The target is an NADPH-dependent FMN reductase-like domain-containing protein from Actinomycetes.

Target sequence: MRMLVIIGSPRPHSSTGRLAAACADAVGSTGGEVRSIELARVPRSDLSRLALPERVDAVDAIVLASPVHHSGYSGLLKTALDELPRTGFAGKAVGLVAHGSGPRTGNVVCDQLRTVARSLGGWVVPTQIAACPEDFVVVREGRGSRPAGGTATMPDAALADRIDRFAAELHRCTAMLGLTVGTGAEAGPV

Starting minibinder: DKAARLARKNPYFAFLLKKARDGDDDDDSYSGLSDDELFDLFFIFLENGFKEEALAVAEEIQRR

This is the structural model for those sequences.
Amino acid sequence: MRMLVIIGSPRPHSSTGRLAAACADAVGSTGGEVRSIELARVPRSDLSRLALPERVDAVDAIVLASPVHHSGYSGLLKTALDELPRTGFAGKAVGLVAHGSGPRTGNVVCDQLRTVARSLGGWVVPTQIAACPEDFVVVREGRGSRPAGGTATMPDAALADRIDRFAAELHRCTAMLGLTVGTGAEAGPV
Amino acid sequence: DKAARLARKNPYFAFLLKKARDGDDDDDSYSGLSDDELFDLFFIFLENGFKEEALAVAEEIQRR
């Protein structure tokens, strides 16, 4: 599976980006090839030059990652998605990721993105990743993490388990969609 | 069968199956469902091991 992660935070090195990276790592650990675009690193005047439709066409799966902004997904992500044609996610598995300040605020954003992704023809997997700072745990000294000032964190057990389900759903959906293009009798793993 | 057992455990799945059948004489057509209902049904089938049914729903989505 080839996957593109679109990180819609307007700030580089965001909590949204770190959550998206944890999701990307889970997909990659199960045999996925993952690339990421941080929209914060693209000048707003250059979004149409990003060639997002071509980048989306080159992959089998998409992850949309957004911060919670006014109970919605980011305007920067919306602007980037507006570069896509009506069928921009046709035949692609889609995963939804949101980072907010509270334990449930990201689910509203994921629900909105589900509507948007489906309108683009995307096959949005049932598990969505809505996380907040309390879902992460500090990595202690001696674990290879960076010291002070940039305290390393990782998903807690519940978030990690949910991310694993999310990654598995993306792999299964992509495999099933591969069968619809006439690849025929190839059965997935049991 | 397995679909009947799942319908007893999952009221939304039962609703989707009933709506599909009420909209067409063909039990497997799914043409009576909205796009969002088809996406939901596809993943219910896929995640519960109904591979052939998931493919049939996917073909209906792709026709639209």

All structures and binding outcomes here are computational estimates, and none has been measured.

What happens when the binder's third helix takes F to Y at positions 39 and 43, D to A at position 40 and E to F at position 47? The mutant ranks far worse than the start and has no reliable pose. Binder D40 and E47 can no longer form salt bridges with target R118 and R172. Both rings that lay against target W123 also gain hydroxyls, so there are several possible culprits.

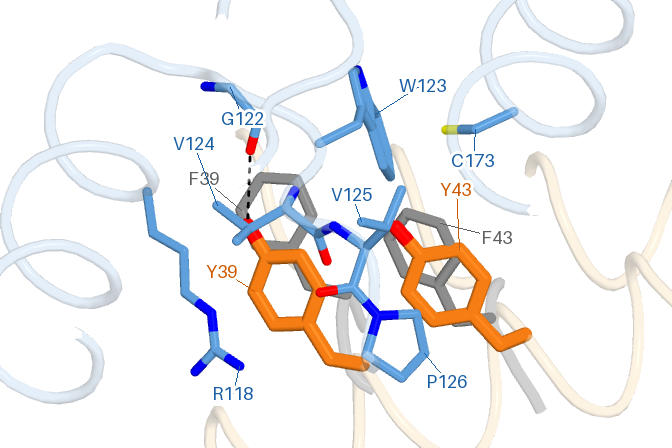
F to Y at positions 39 and 43, with old side chains gray, new ones orange and target residues, including R118, W123 and P126, blue. Only one of the repeated predictions is pictured each time, with dashes for its possible hydrogen bonds; the text counts only contacts that most of the models share.

How about F to E at position 39 with F to Q at position 43? The modelled interaction gets far weaker, and the binder's placement becomes uncertain. In the starting design, F43 nestles among target W123, V124, V125, P126 and C173. Trading two rings for polar groups probably gives up too much hydrophobic contact.

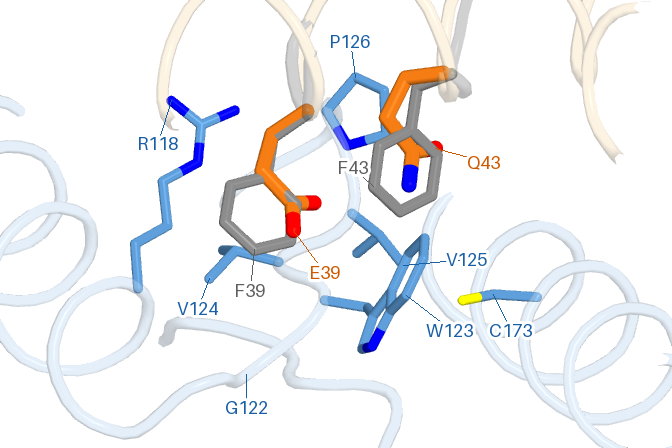
F to E at position 39 and F to Q at position 43, overlaid on the earlier pose near target R118, W123 and P126.

What does F to Y at position 43 do alongside A to W at position 58? This pair also ranks far worse, with no dependable pose. Binder A58, on the fourth helix, sits against target W123, where tryptophan may be too bulky. The tyrosine's hydroxyl could equally be unwelcome in its mostly nonpolar surroundings.

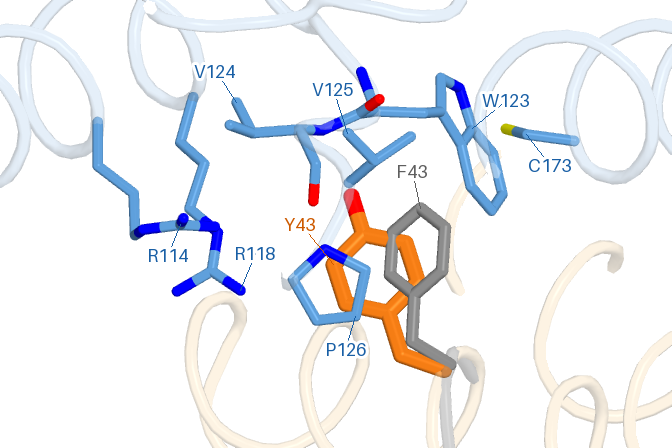
F to Y at position 43, overlaid on the earlier pose beside target W123, P126 and C173.

And F to I at position 43 with L to M at position 46? The result is a far weaker modelled interaction and no clear binding arrangement. Binder L46 had rested on target R172, C173 and M176. Both replacements are hydrophobic, which suggests that shape matters as well as greasiness.

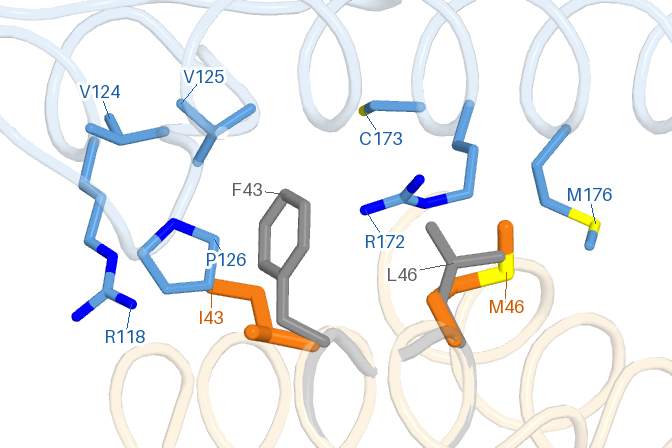
F to I at position 43 and L to M at position 46, overlaid on the earlier pose near target P126, C173 and M176.

What comes of F to H at position 39 and Q to L at position 62? This mutant ranks better and becomes the running best. The histidine keeps contact with target W123 but lets go of R118 and G122. The leucine exchanges a hydrogen bond to target T180 for packing against T180 and W123, while binder E47 settles against target E169. The added packing may explain the gain, though neither substitution is tested alone.

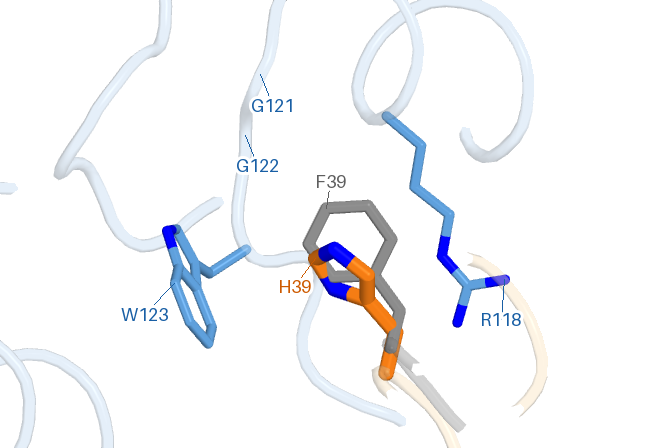
F to H at position 39, beside target R118, G122 and W123.

How does the new running best respond to F to E at position 43 and L to M at position 55? It ranks far worse and cannot be placed reliably. A charge replaces the ring in the hydrophobic patch, a plausible cost, but the leucine touching target M176 and T180 changes too.

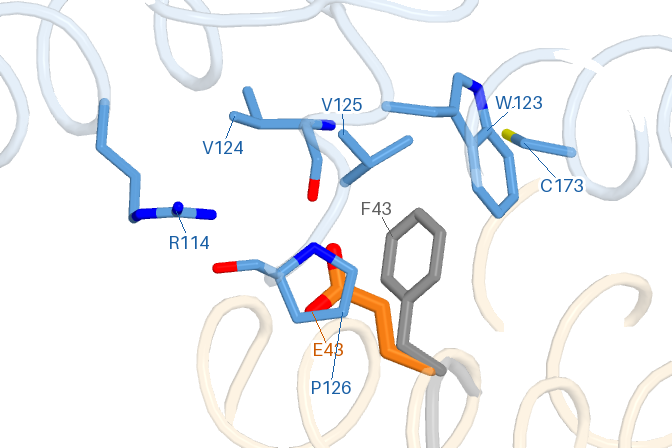
F to E at position 43, overlaid on the earlier pose near target R114, W123 and P126.

What about L to M at position 46 with A to I at position 58? The ranking barely moves, so neither is kept. The methionine adds target C173 to its contacts, the isoleucine reaches beyond target W123 to L177 and T180, and binder H39 picks up target R118 and G122. Those gains may be offset as binder L62 and E47 lose their packing.

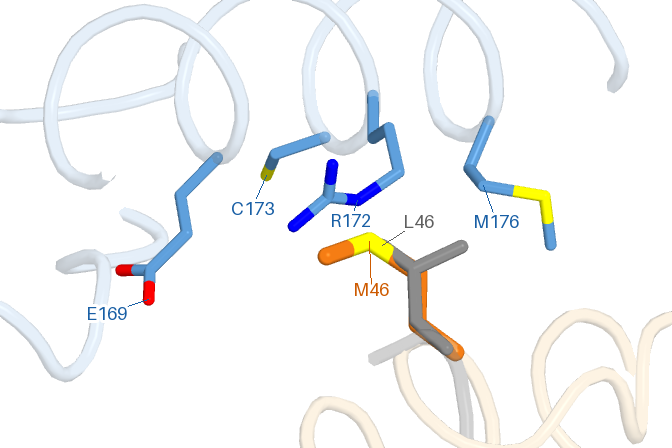
L to M at position 46, beside target R172, C173 and M176.

Where do F to R at position 42, L to F at position 46, A to V at position 54 and L to M at position 55 lead? The modelled interaction gets much weaker, leaving no trustworthy pose. All four original residues lie at or near target M176, and binder F42 also touches target W123. Extra charge and bulk probably disrupt this hydrophobic cluster.

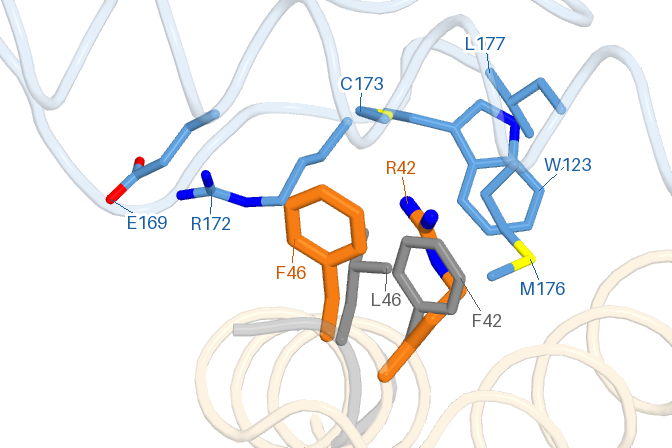
F to R at position 42 and L to F at position 46, overlaid on the earlier pose near target W123, C173 and M176.

What if the binder takes K to E at position 18, H to Y at position 39, F to W at position 43 and E to Q at position 47? It ranks far worse, and its pose is unresolved. Binder K18, on the second helix, has no lasting target contact. Likelier causes are the larger rings near target W123 and the loss of the charge paired with target R172.

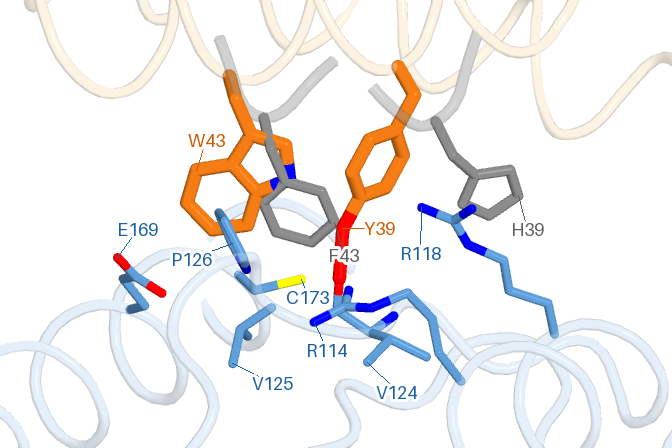
H to Y at position 39 and F to W at position 43, near target R118, V124 and P126.

How do D to Q at position 36, L to Y at position 55 and L to F at position 62 fare? Together they make the modelled interaction far weaker, with no convincing placement. The salt bridge from binder D36 to target R118 is removed, and two aromatic rings may be too large for the space the leucines filled around target T180.

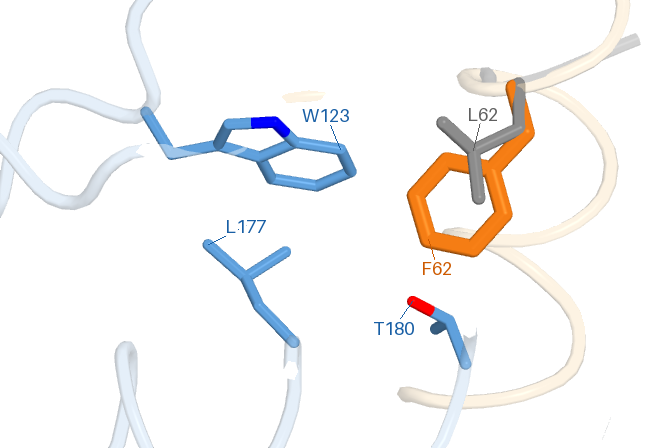
L to F at position 62, overlaid on the earlier pose beside target W123, L177 and T180.

What follows from E to R at position 59, I to V at position 61 and L to N at position 62? The mutant ranks better, and all three fourth-helix substitutions carry forward. The asparagine gives up leucine's packing but restores a hydrogen bond to target T180, the valine stays on target W123, and the arginine only grazes the target. Binder F42 also gains target C173. Either new contact could contribute.

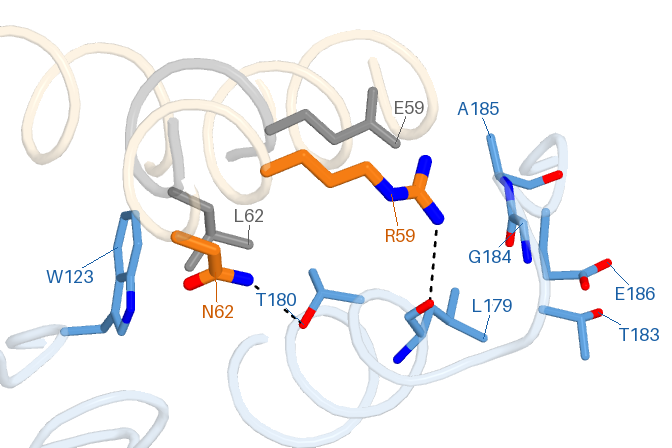
E to R at position 59 and L to N at position 62, near target W123, L179 and T180.

What is the effect of F to W at position 43, K to R at position 51 and R to K at position 59? This combination ranks worse. The tryptophan gains target E169 and a hydrogen bond to the backbone of target V124, but loses W123. Binder position 51 stays on target M176, and position 59 now meets target T180. Losing the aromatic contact may outweigh the additions.

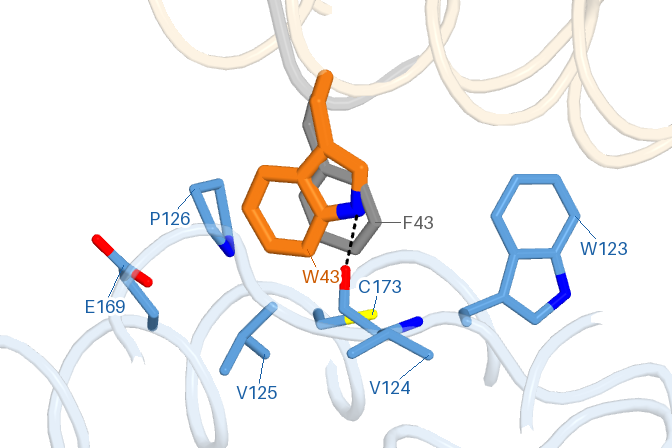
F to W at position 43, among target W123, V124, P126 and E169.

How does H to F at position 39 combine with K to D at position 51? The modelled interaction gets stronger, giving a new running best. The restored phenylalanine touches target R118 as well as W123, and binder L46 regains target C173. The aspartate still lies against target M176, though its negative charge may better suit nearby target R172.

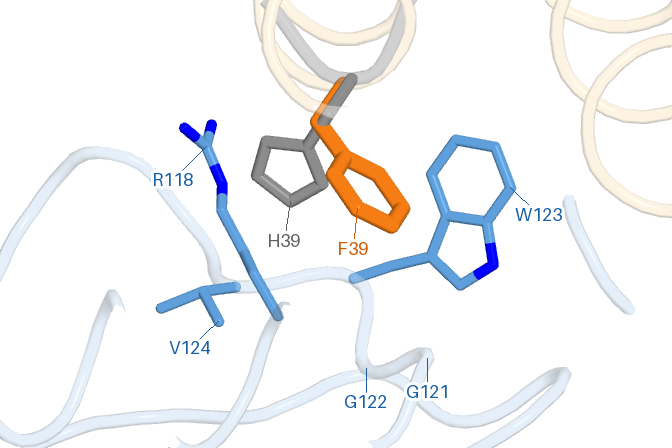
H to F at position 39, beside target R118 and W123.

What do D to E at position 40 and R to F at position 59 bring? The mutant ranks worse. The longer acid preserves the salt bridge to target R118, and the phenylalanine turns a glancing contact into packing on target T180 and T183. These contacts don't explain the decline.

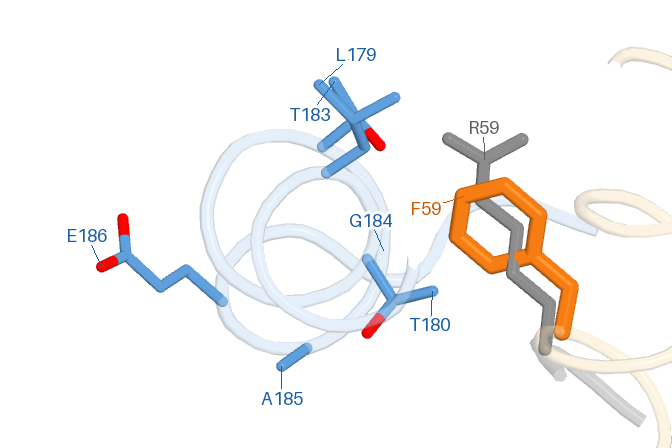
R to F at position 59, near target L179, T180 and T183.

What happens with F to E at position 43, L to M at position 46, A to I at position 58 and V to M at position 61? The mutant ranks better and takes over as the running best. Binder E43 leaves target W123, V125 and C173 and forms salt bridges with target R114 and R118. Binder M46 spreads onto target P126 and E169 and makes a backbone hydrogen bond with target R172, which also pairs with binder D51. Binder V57, I58 and M61 all touch target W123, although D36 loses its salt bridge and F42 loses target M176.

Earlier, glutamate at position 43 was part of a far worse mutant, and the substitutions at 46 and 58 together changed little. Here the larger hydrophobic residues may make up for the missing ring, letting the acid pair with the arginines.

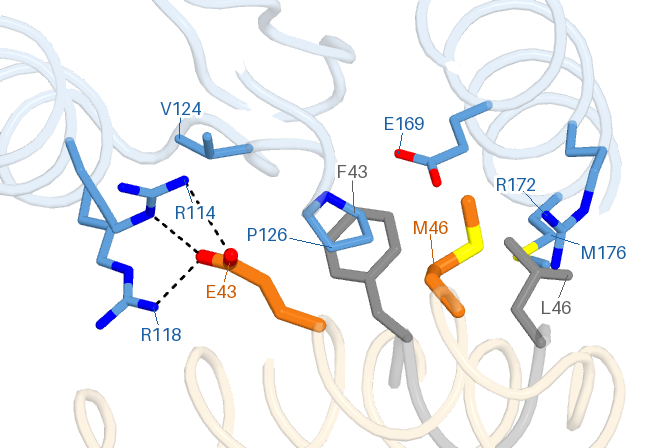
F to E at position 43 and L to M at position 46, near target R114, R118, P126 and R172.

How about F to H at position 39 with E to A at position 47? The modelled interaction is about unchanged, and the running best stands. Histidine keeps the contacts with target R118 and W123, and alanine still touches target P126, suggesting some latitude at both positions.

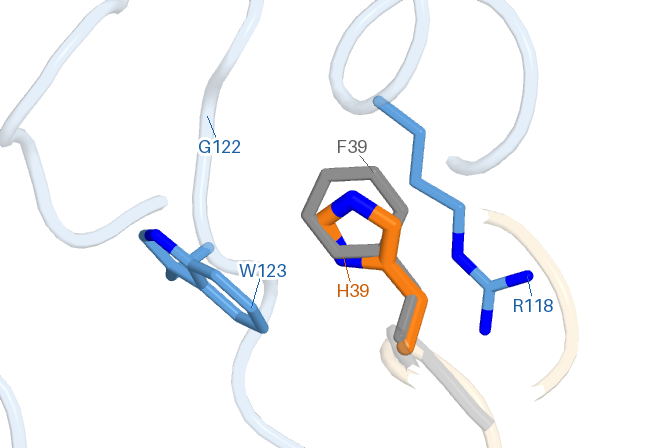
F to H at position 39, next to target R118, G122 and W123.

And L to M at position 38, F to Q at position 42, E to L at position 47 and M to E at position 61? This mutant ranks far worse. Binder position 38 loses a marginal contact and position 47 stays on target P126. Binder Q42 and E61 still touch target W123, but polar groups probably cover its ring poorly, despite a new hydrogen bond from Q42 to the backbone of target V124. Binder M46 and I58 also lose target R172 and M176, respectively.

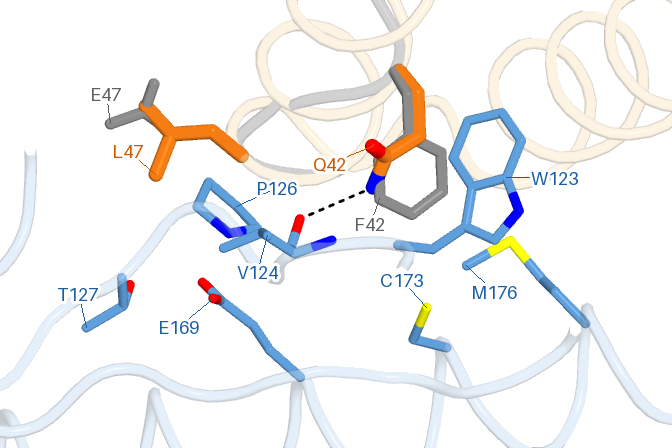
F to Q at position 42 and E to L at position 47, near target W123, V124 and P126.

The best design overall is the mutant that brings together binder E43, M46, I58 and M61. It ranks far better than the start, has a confidently predicted interface, and inherits D51, R59 and N62 from earlier mutants.

Final sequence: DKAARLARKNPYFAFLLKKARDGDDDDDSYSGLSDDELFDLFEIFMENGFDEEALAVIREMNRR

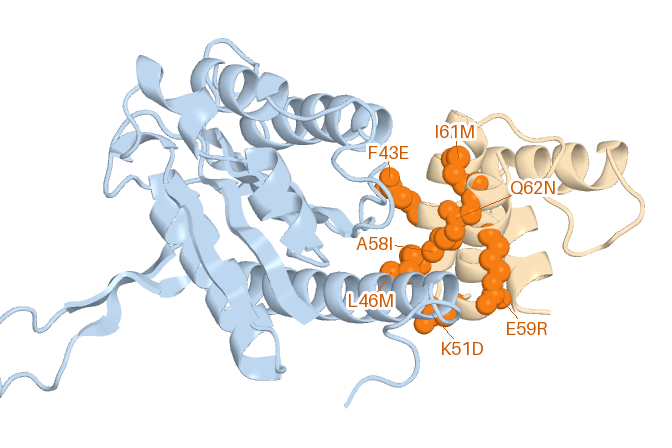
The final complex, with the target pale blue, the binder pale orange and side chains that differ from the start as orange spheres.

The predictions favor a binder that covers target W123 and M176 with hydrophobic side chains from two helices. Binder F39, F42, V57, I58 and M61 surround the tryptophan, while M46, A54, L55 and I58 meet the methionine. Around that core, they favor acids facing the target's arginines: binder D40 with R118, E43 with R114 and R118, and D51 with R172.

Binder position 43 depends most visibly on context, with phenylalanine preferred except when glutamate arrives alongside M46, I58 and M61. Position 39 appears to accept phenylalanine or histidine. Although these substitutions come in groups, the predictions argue against polar or charged residues at position 42, larger rings at position 43, and new aromatic bulk along the fourth helix.